User: The target is a RelE/StbE family addiction module toxin from the Parcubacteria group, possibly just one domain of it, and the binder is an antibody Fv.

Target: MYRIVYTRKFLKDFKKCSKSGISFREKLNEVIELLGSGSTLPEKYKDHKLNGEWEGYRECHILFDLLLVYKYCDKNVELVTLDTHDALF

Starting binder: VH: EVQLLESGGGLVQPGGSLRLSCAVSGISIEIVDLNWVRQAPGKGLEWIGIIDYDGKIVYATWAKGRFTISRDNSKNTVYLQMNSLRAEDTAVYYCARTNRTSESSIVFDLWGQGTLVTVSS VL: DIQMTQSPSSVSASVGDRVTITCQSSPSLSSYSASWYQQKPGKAPKLLIYENSKLHSGVPSRFSGSGSGTDFTLTISSLQPEDFATYYCGGYDSSTKLDTFGGGTKVEIK

Predicted structure:
């Protein structure tokens, strides 16, 4: 069981994505629920660790080019950012 | 697990006021759209209004003026303030999440258990 | 506001029957999208169909939706004991951003 922490950056990104009209919120809600329960994400989300500058962070694919970056910290999961691959890397 | 829990229902006299709460757990109200829907005993569902993730509010035409939706992000809670209550406002009041599945499609995919409001002298 | 006229108001049927419920929007809007909900006594509604015809996750394939424009249909191809419930159509008008529900159809044991 993890507490989900919604960072200011993540909330700003969420609003930006929501205004685009692309449907992503159902998949994001599923991922958030699974992360909070400590469950493994389904393979379709391509969840994995990040390296380099992002050491200690994880990412998963909400859509093919919409990435959620998050981090485990004690009993919390911090939602760090939500953006395209090009914007992040 | 995402859950919606309504509270604040009860018996109130005609002309009175009541504030209902929808406590949300498992997700931030800043990333969901939440609705109030009511159902009078033995009757159908009636949409009251929505507060979206950004705090924008839309009301059903019949609800404007008497009902007010608001939220408190620090408590992760949405409210329905009901004023000038009448007997026909007697109903179970539901909190429900909507999700946009396409540009033209919004659905109620998660519901609370509801709270009963009885308006009676 | 959009009004959803749902019919019939009730239907008496046996297990195995094909049940058809209709919902008609007024006024007619081309951007209208219909959804369908099942409600059992004492419980909150559950989503069955979205975007006129798409099954929500976990909904049995005996449920189907069809229609467009002003006329929408929910069909249960072979009624099961757990399907005795009240069904509601829901509509969303993207131009006004208003939601509405049909009056409901109670499916009862014959």
């Amino acid at each position: 069981m993890y507490r989900i922490v919604y960072t200011r950056k993540f909330l700003k990104d969420f609003k930006k994505c929501s205004k685009s009209g692309i449907s992503f919120r159902e998949k994001l809600n599923e991922v958030i629920e699974l992360l909070g329960s400590g469950s493994t994400l389904p393979e379709k989300y391509k969840d994995h660790k990040l390296n380099g500058e992002w050491e200690g962070y994880r990412e998963c694919h909400i859509l093919f080019d919409l990435l959620l970056v998050y981090k485990y910290c004690d009993k919390n999961v911090e939602l760090v950012t939500l953006d395209t691959h090009d914007a992040l890397f | 697990e995402v859950q919606l829990l309504e509270s604040g229902g009860g018996l109130v006299q005609p002309g009175g006021s009541l504030r209902l709460s929808c406590a949300v757990s498992g997700i931030s109200i800043e990333i969901v759209d939440l609705n109030w829907v009511r159902q009078a005993p033995g009757k159908g569902l009636e949409w009251i209004g929505i507060i979206d993730y950004d705090g924008k509010i839309v009301y059903a035409t019949w609800a404007k003026g008497r009902f007010t939706i608001s939220r408190d992000n620090s408590k992760n809670t949405v409210y329905l303030q009901m004023n000038s209550l009448r007997a026909e406002d007697t109903a179970v009041y539901y909190c429900a999440r909507t999700n946009r599945t396409s540009e033209s499609s919004i659905v109620f995919d998660l519901w609370g258990q509801g709270t009963l409001v009885t308006v009676s002298s | 506001d959009i009004q959803m006229t749902q019919s019939p108001s009730s239907v008496s049927a046996s297990v195995g029957d094909r049940v058809t419920i209709t919902c008609q929007s007024s006024p007619s809007l081309s951007s209208y999208s219909a959804s369908w909900y099942q409600q059992k006594p004492g419980k909150a509604p559950k989503l069955l169909i979205y975007e006129n015809s798409k099954l929500h996750s976990g909904v049995p394939s005996r449920f189907s939706g069809s229609g467009s424009g002003t006329d929408f249909t929910l069909t249960i191809s072979s009624l099961q004991p757990e399907d005795f419930a009240t069904y509601y159509c829901g509509g969303y008008d993207s131009s006004t951003k208003l939601d509405t529900f049909g009056g409901g159809t109670k499916v009862e044991i014959k």

Where is the site?

Expert: It spans a strand bearing Tyr6, a helix bearing Leu11, Phe14 and Lys15, a loop around Ser23, and a helix from Arg25 to Glu33. Binder residues carry HC or LC for heavy or light chain, numbered sequentially along each, while unprefixed residues are the target's. All structures and binding effects here are predictions, not measurements.

User: Before I order HC p.Ile31Thr + p.Asp33Glu, is it predicted to hurt binding?

Expert: Yes, badly. In the starting design, HC Ile31 in CDR-H1 packs against Tyr6 and Phe14, and HC Asp33 forms a salt bridge with Arg25. The variant has no reliable pose, and either mutation could be responsible.

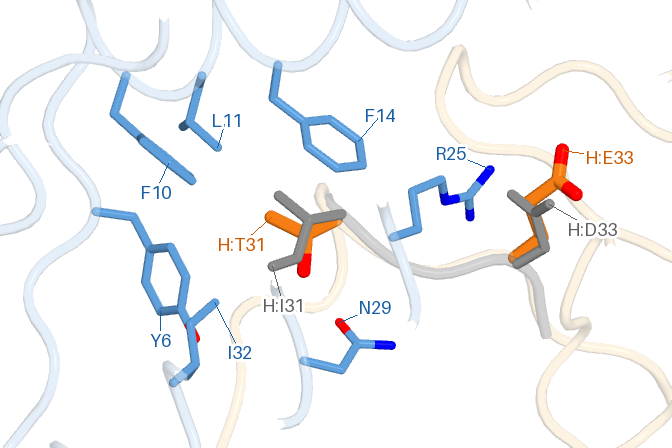
HC p.Ile31Thr + p.Asp33Glu overlaid on the earlier pose near Tyr6, Phe14 and Arg25, with old side chains gray, new ones orange and target residues blue. The close-ups each come from a single predicted structure, whose polar contacts are dashed; a bond that most other predictions lack is treated as absent in the text.

User: I'm planning HC p.Ser28Asp. What happens to binding?

Expert: Predicted binding falls sharply. HC Ser28 rests against Tyr6 and makes a backbone hydrogen bond to it, whereas aspartate yields no dependable pose. A charge may be costly beside that aromatic ring.

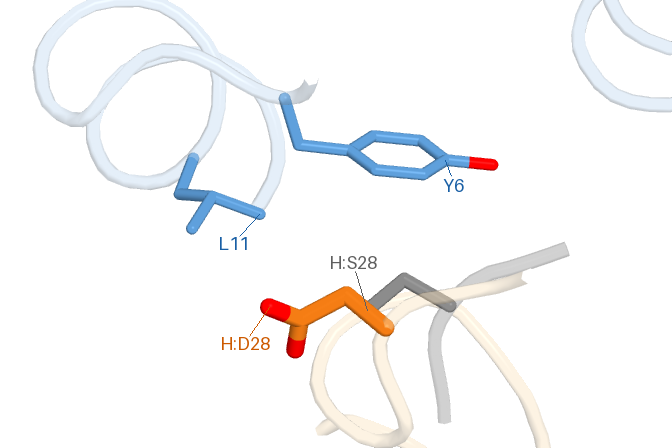
HC p.Ser28Asp with Tyr6 and Leu11.

User: What would you anticipate from HC p.Gly26Val?

Expert: A large predicted improvement, making this the incumbent, the best design so far. HC Gly26 only grazes Tyr6 and Ile32, while valine makes a backbone hydrogen bond to Tyr6. Replacing flexible glycine may steady CDR-H1.

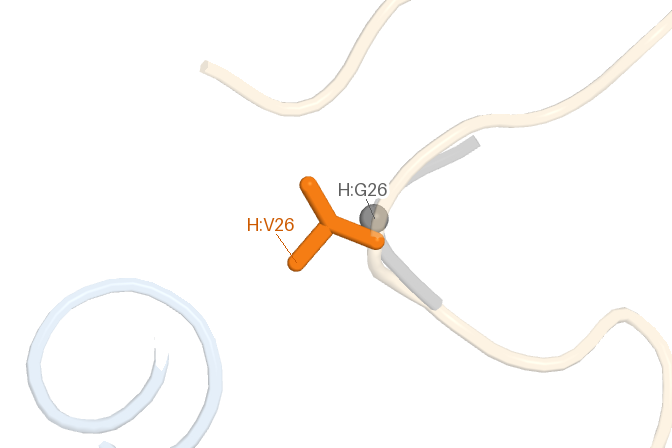
HC p.Gly26Val, with no target residue close enough to draw.

User: Is HC p.Ile31Gln predicted to bind more tightly than the incumbent?

Expert: No, far less tightly. Isoleucine's packing on Tyr6 and Phe14 gives way to an uncertain pose. A polar amide probably suits this aromatic patch poorly.

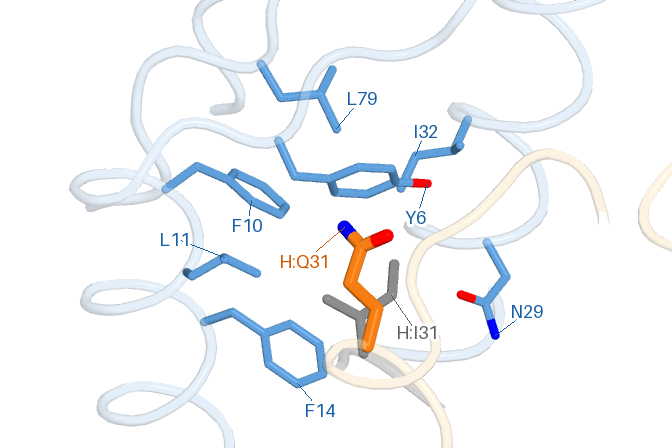
HC p.Ile31Gln overlaid on the earlier pose near Tyr6, Phe10, Leu11 and Phe14.

User: Is HC p.Asn99Leu a tighter or a looser binder?

Expert: Neither: predicted affinity is about the same, and the incumbent stays. Both side chains pack against Glu26 from CDR-H3, suggesting that this contact does not need the amide.

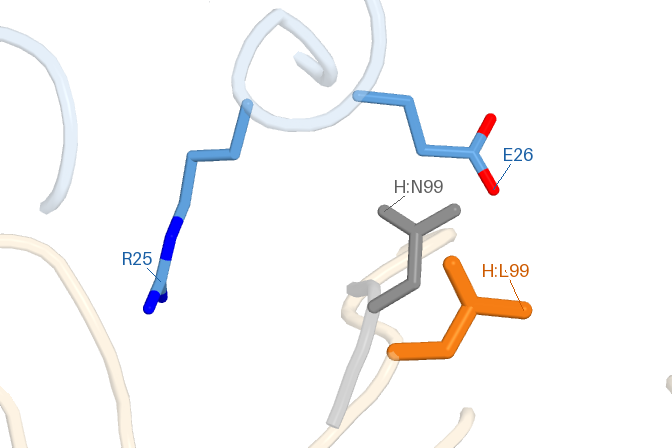
HC p.Asn99Leu with Arg25 and Glu26.

User: Would HC p.Ser28Ile hurt binding?

Expert: Yes, predicted binding suffers. Isoleucine keeps the packing on Tyr6 and reaches Leu11, but the backbone hydrogen bond goes, as does HC Glu30's contact with Leu11. New contacts from HC Val2 to Glu33 and HC Tyr53 to Arg25 do not compensate. This position seems to prefer something small and uncharged.

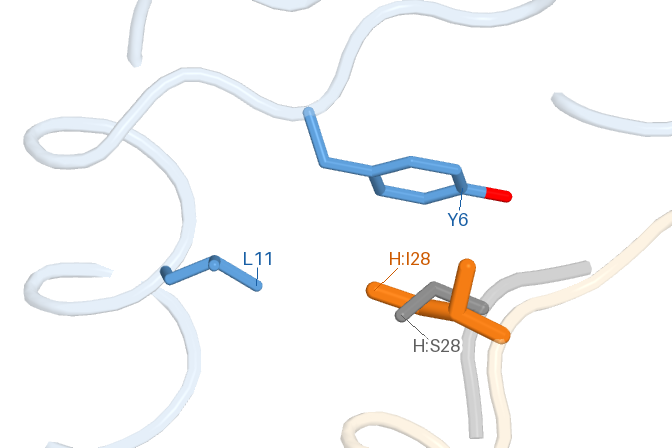
HC p.Ser28Ile with Tyr6 and Leu11.

User: What happens if I introduce HC p.Asp33Glu + p.Tyr53Met?

Expert: Predicted binding stays put, so neither mutation is kept. Glutamate only brushes Arg25, giving up the salt bridge. Methionine, in CDR-H2, retains tyrosine's packing on Phe14 and Lys15 but misses Ser18. The pose shifts: HC Val26 loses its bond to Tyr6, while HC Val2 and HC Ile27 reach Asn29. Gains and losses may cancel.

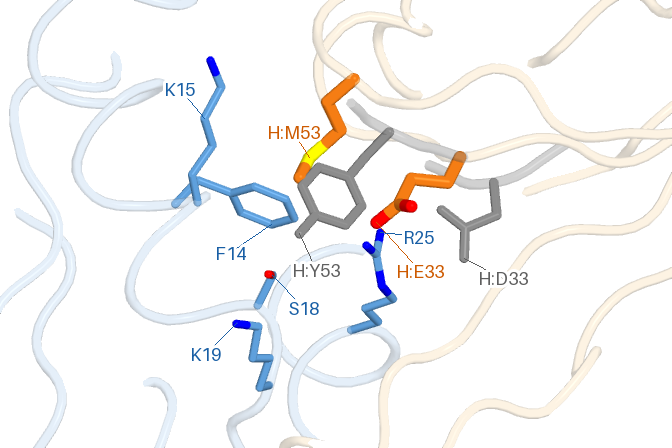
HC p.Asp33Glu + p.Tyr53Met with Phe14, Lys15, Ser18 and Arg25.

User: If you tried HC p.Ile31Trp, what would you expect?

Expert: A steep predicted decline. No convincing pose remains where isoleucine sat against Tyr6 and Phe14. Tryptophan is hydrophobic too, so size and shape probably matter here as well.

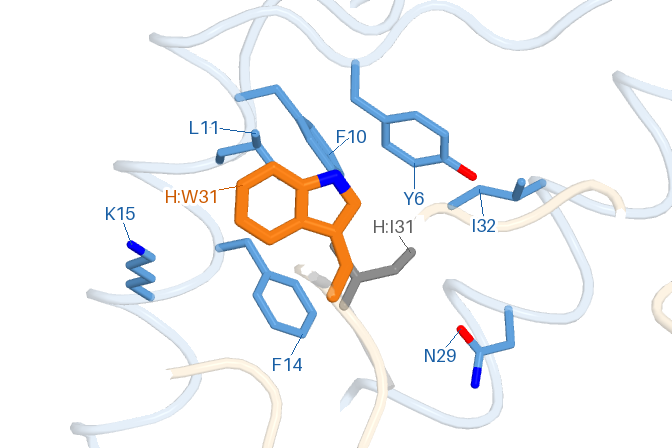
HC p.Ile31Trp overlaid on the earlier pose near Tyr6, Leu11, Phe14 and Ile32.

User: Does HC p.Val32Gln bind more tightly than the incumbent?

Expert: Yes, it is predicted to, and it becomes the incumbent. Valine grazes Arg25 and Asn29, and glutamine grazes only Arg25, which explains little. Elsewhere, HC Ile27 gains packing on Asn29 and Glu33, and HC Arg100 is no longer close to the like-charged Arg25. Those changes may outweigh losing the HC Val26 bond to Tyr6.

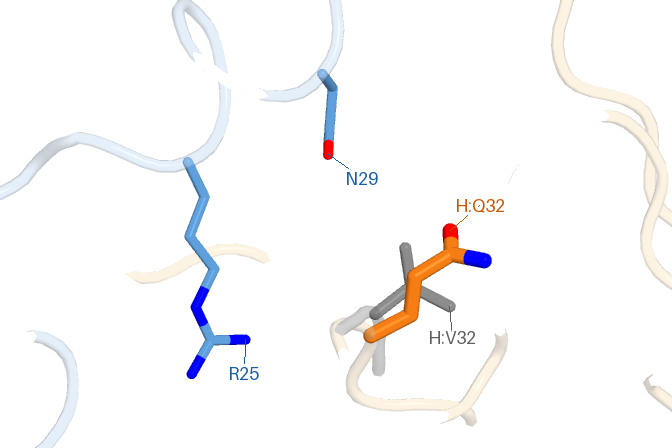
HC p.Val32Gln with Arg25 and Asn29.

User: Is HC p.Ile31Phe + p.Arg97Gln tighter or looser?

Expert: Much looser, by prediction, with no trustworthy pose. HC Arg97 in CDR-H3 has only a glancing contact with Asn29, so disturbing HC Ile31's fit against Tyr6 and Phe14 is the likelier cause, though this pair cannot establish that.

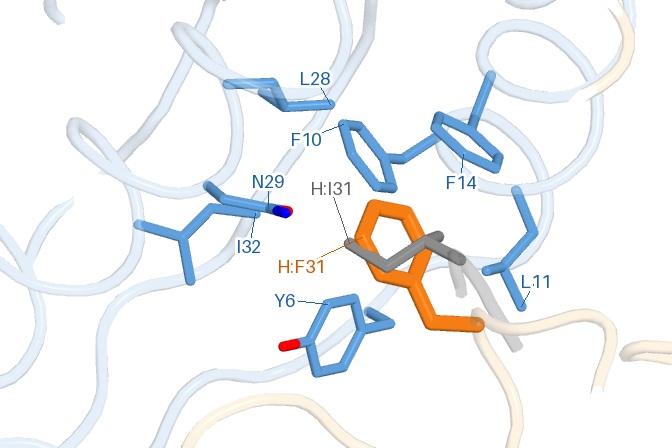
HC p.Ile31Phe with Tyr6, Phe10, Leu11 and Phe14.

User: Before I order HC p.Ser28Trp + p.Ile31Asn, does it hurt binding?

Expert: Yes, the predicted loss is large. Both original residues contact Tyr6, and the variant has no settled pose. Added bulk at HC 28 and polarity at HC 31 are each plausible causes.

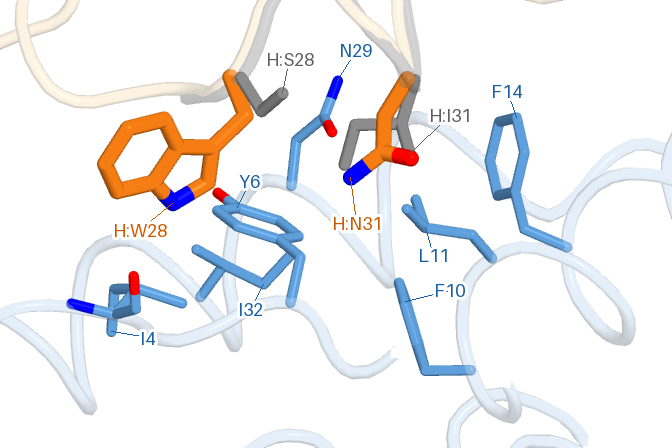
HC p.Ser28Trp + p.Ile31Asn overlaid on the earlier pose near Ile4, Tyr6 and Phe14.

User: I'm planning HC p.Asp33Tyr. What does binding do?

Expert: It decreases greatly in the prediction. Tyrosine packs against Arg25 in place of the salt bridge, and the HC Val26 bond to Tyr6 returns without rescuing the variant. A neutral ring seems a poor substitute for an acid facing this arginine.

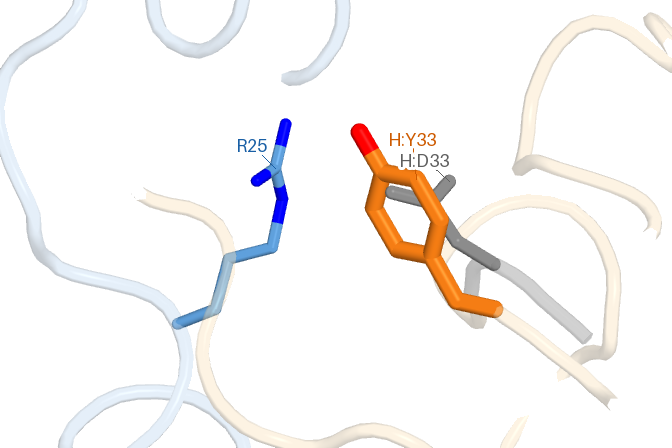
HC p.Asp33Tyr with Arg25.

User: What would you anticipate from HC p.Tyr53Pro + p.Asp54Gly?

Expert: A large predicted decline. HC Tyr53 covers Phe14, Lys15, Ser18 and Arg25 in the incumbent, while proline reaches only Phe14. Glycine forfeits HC Asp54's packing and salt bridge with Lys15. Both mutations could also reshape CDR-H2, and their effects cannot be separated.

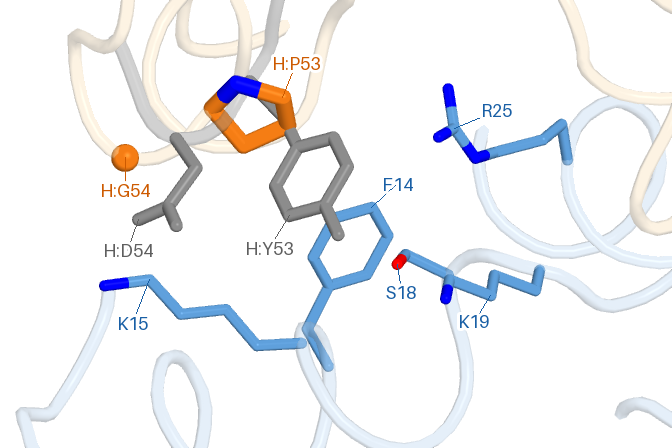
HC p.Tyr53Pro + p.Asp54Gly with Phe14, Lys15, Ser18 and Arg25.

User: Does HC p.Val26His + p.Ile31Tyr bind more tightly than the incumbent?

Expert: No, it is predicted to bind far less tightly. The incumbent packs HC Val26 on Glu33 and HC Ile31 on Tyr6 and Phe14, but the variant cannot be placed reliably. That fits the other large rings at HC 31, although histidine may contribute.

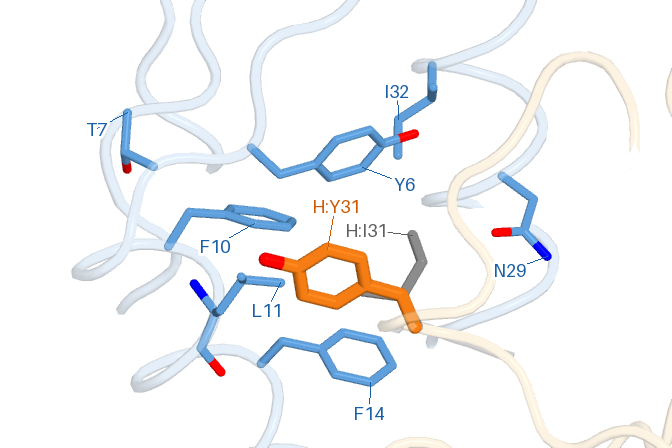
HC p.Ile31Tyr overlaid on the earlier pose near Tyr6, Leu11 and Phe14.

User: Is HC p.Ser28Trp + p.Asp54Lys tighter or looser?

Expert: Predicted binding is much looser, and the pose is uncertain. Tryptophan may crowd serine's place against Tyr6, while lysine replaces the salt bridge partner of Lys15 with a like charge. Either could be enough.

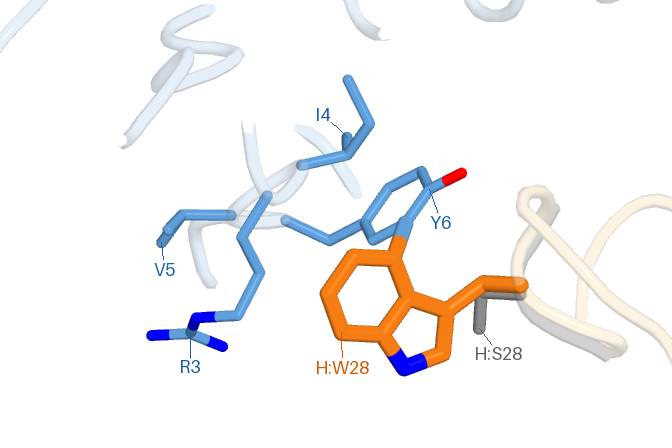
HC p.Ser28Trp with Arg3, Ile4, Val5 and Tyr6.

User: If I order HC p.Asp33Gln, does binding suffer?

Expert: Yes, heavily, according to the prediction. Glutamine loses the salt bridge and hardly reaches Arg25. The pose shifts, breaking the HC Ser28 bond to Tyr6 and some packing on Glu33, despite new contacts with Ile22 and Ile32 and a backbone bond to Arg25. Both neutral replacements fare badly, which suggests that the negative charge matters.

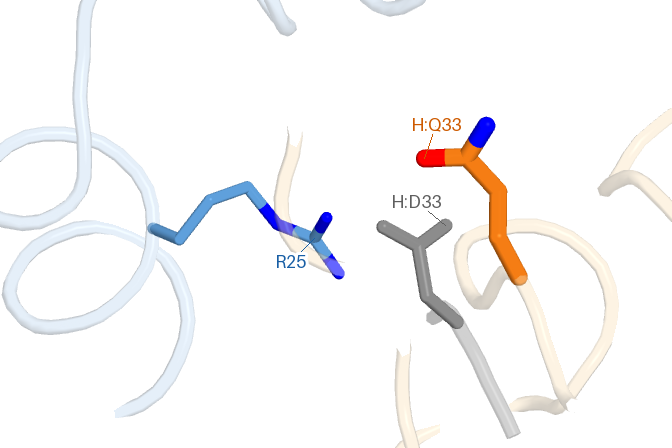
HC p.Asp33Gln with Arg25.

User: What happens with HC p.Glu30Ile + p.Val107Arg?

Expert: Predicted binding increases, and the pair joins the incumbent. Isoleucine packs on Leu11 as glutamate did, plausibly as a better hydrophobic match. HC 107, in CDR-H3, makes no lasting target contact before or after. Backbone hydrogen bonds appear from HC Val2 to Glu33 and HC Ile31 to Arg25, and HC Ile27 reaches Ile32, though HC Asp54 loses its packing on Lys15. Neither mutation can take sole credit.

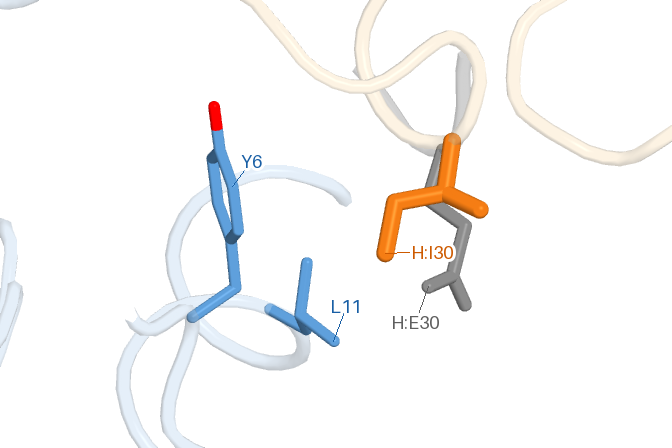
HC p.Glu30Ile with Tyr6 and Leu11.

User: What would you expect from HC p.Asp33Glu + p.Ser104His?

Expert: A large predicted decline. Glutamate preserves the salt bridge with Arg25, but histidine loses HC Ser104's hydrogen bond and packing with Ser23. HC Ile27 leaves Asn29 and Ile32, and HC Arg100 approaches the like-charged Arg25, although HC Arg97 gains a salt bridge with Glu33. The lost Ser23 contact is a suspect, but neither mutation is tested alone.

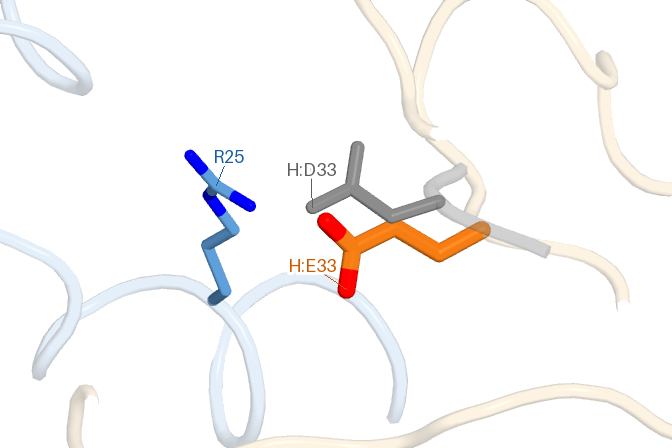
HC p.Asp33Glu with Arg25.

User: Which design is best overall?

Expert: The one carrying HC p.Gly26Val + p.Glu30Ile + p.Val32Gln + p.Val107Arg. It is predicted to bind far better than the start, with a confidently modelled interface.

Final binder: VH: EVQLLESGGGLVQPGGSLRLSCAVSVISIIIQDLNWVRQAPGKGLEWIGIIDYDGKIVYATWAKGRFTISRDNSKNTVYLQMNSLRAEDTAVYYCARTNRTSESSIRFDLWGQGTLVTVSS VL: DIQMTQSPSSVSASVGDRVTITCQSSPSLSSYSASWYQQKPGKAPKLLIYENSKLHSGVPSRFSGSGSGTDFTLTISSLQPEDFATYYCGGYDSSTKLDTFGGGTKVEIK

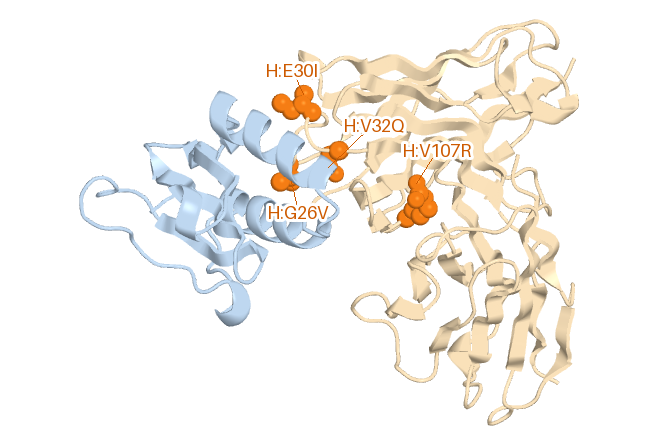
The whole final complex, with the target pale blue, the binder pale orange and side chains that differ from the start as orange spheres.

User: What does this target want from a binder?

Expert: The predictions favor a close fit of CDR-H1 against Tyr6, Leu11 and Phe14, with small, uncharged serine at HC 28 and isoleucine at HC 31. Valine is favored over glycine at HC 26, and glutamine over valine at HC 32, where it hydrogen bonds to Asn29 in the final model. Isoleucine at HC 30 suits Leu11, though its benefit is seen only alongside HC Arg107.

They also favor acids facing the basic residues, HC Asp33 at Arg25 and HC Asp54 at Lys15, with a broad side chain such as HC Tyr53 over Phe14. In CDR-H3, the small polar HC Thr101, HC Ser102 and HC Ser104 hydrogen bond along the stretch from Ser18 to Ser23, while HC 99 tolerates leucine. LC His56 adds a hydrogen bond to Glu26.

On these predictions, avoid polar residues or large rings at HC 31, bulk or negative charge at HC 28, and neutral replacements at HC 33. Treat changes at HC 54 and HC 104 as risky, though the evidence there comes only from paired mutations.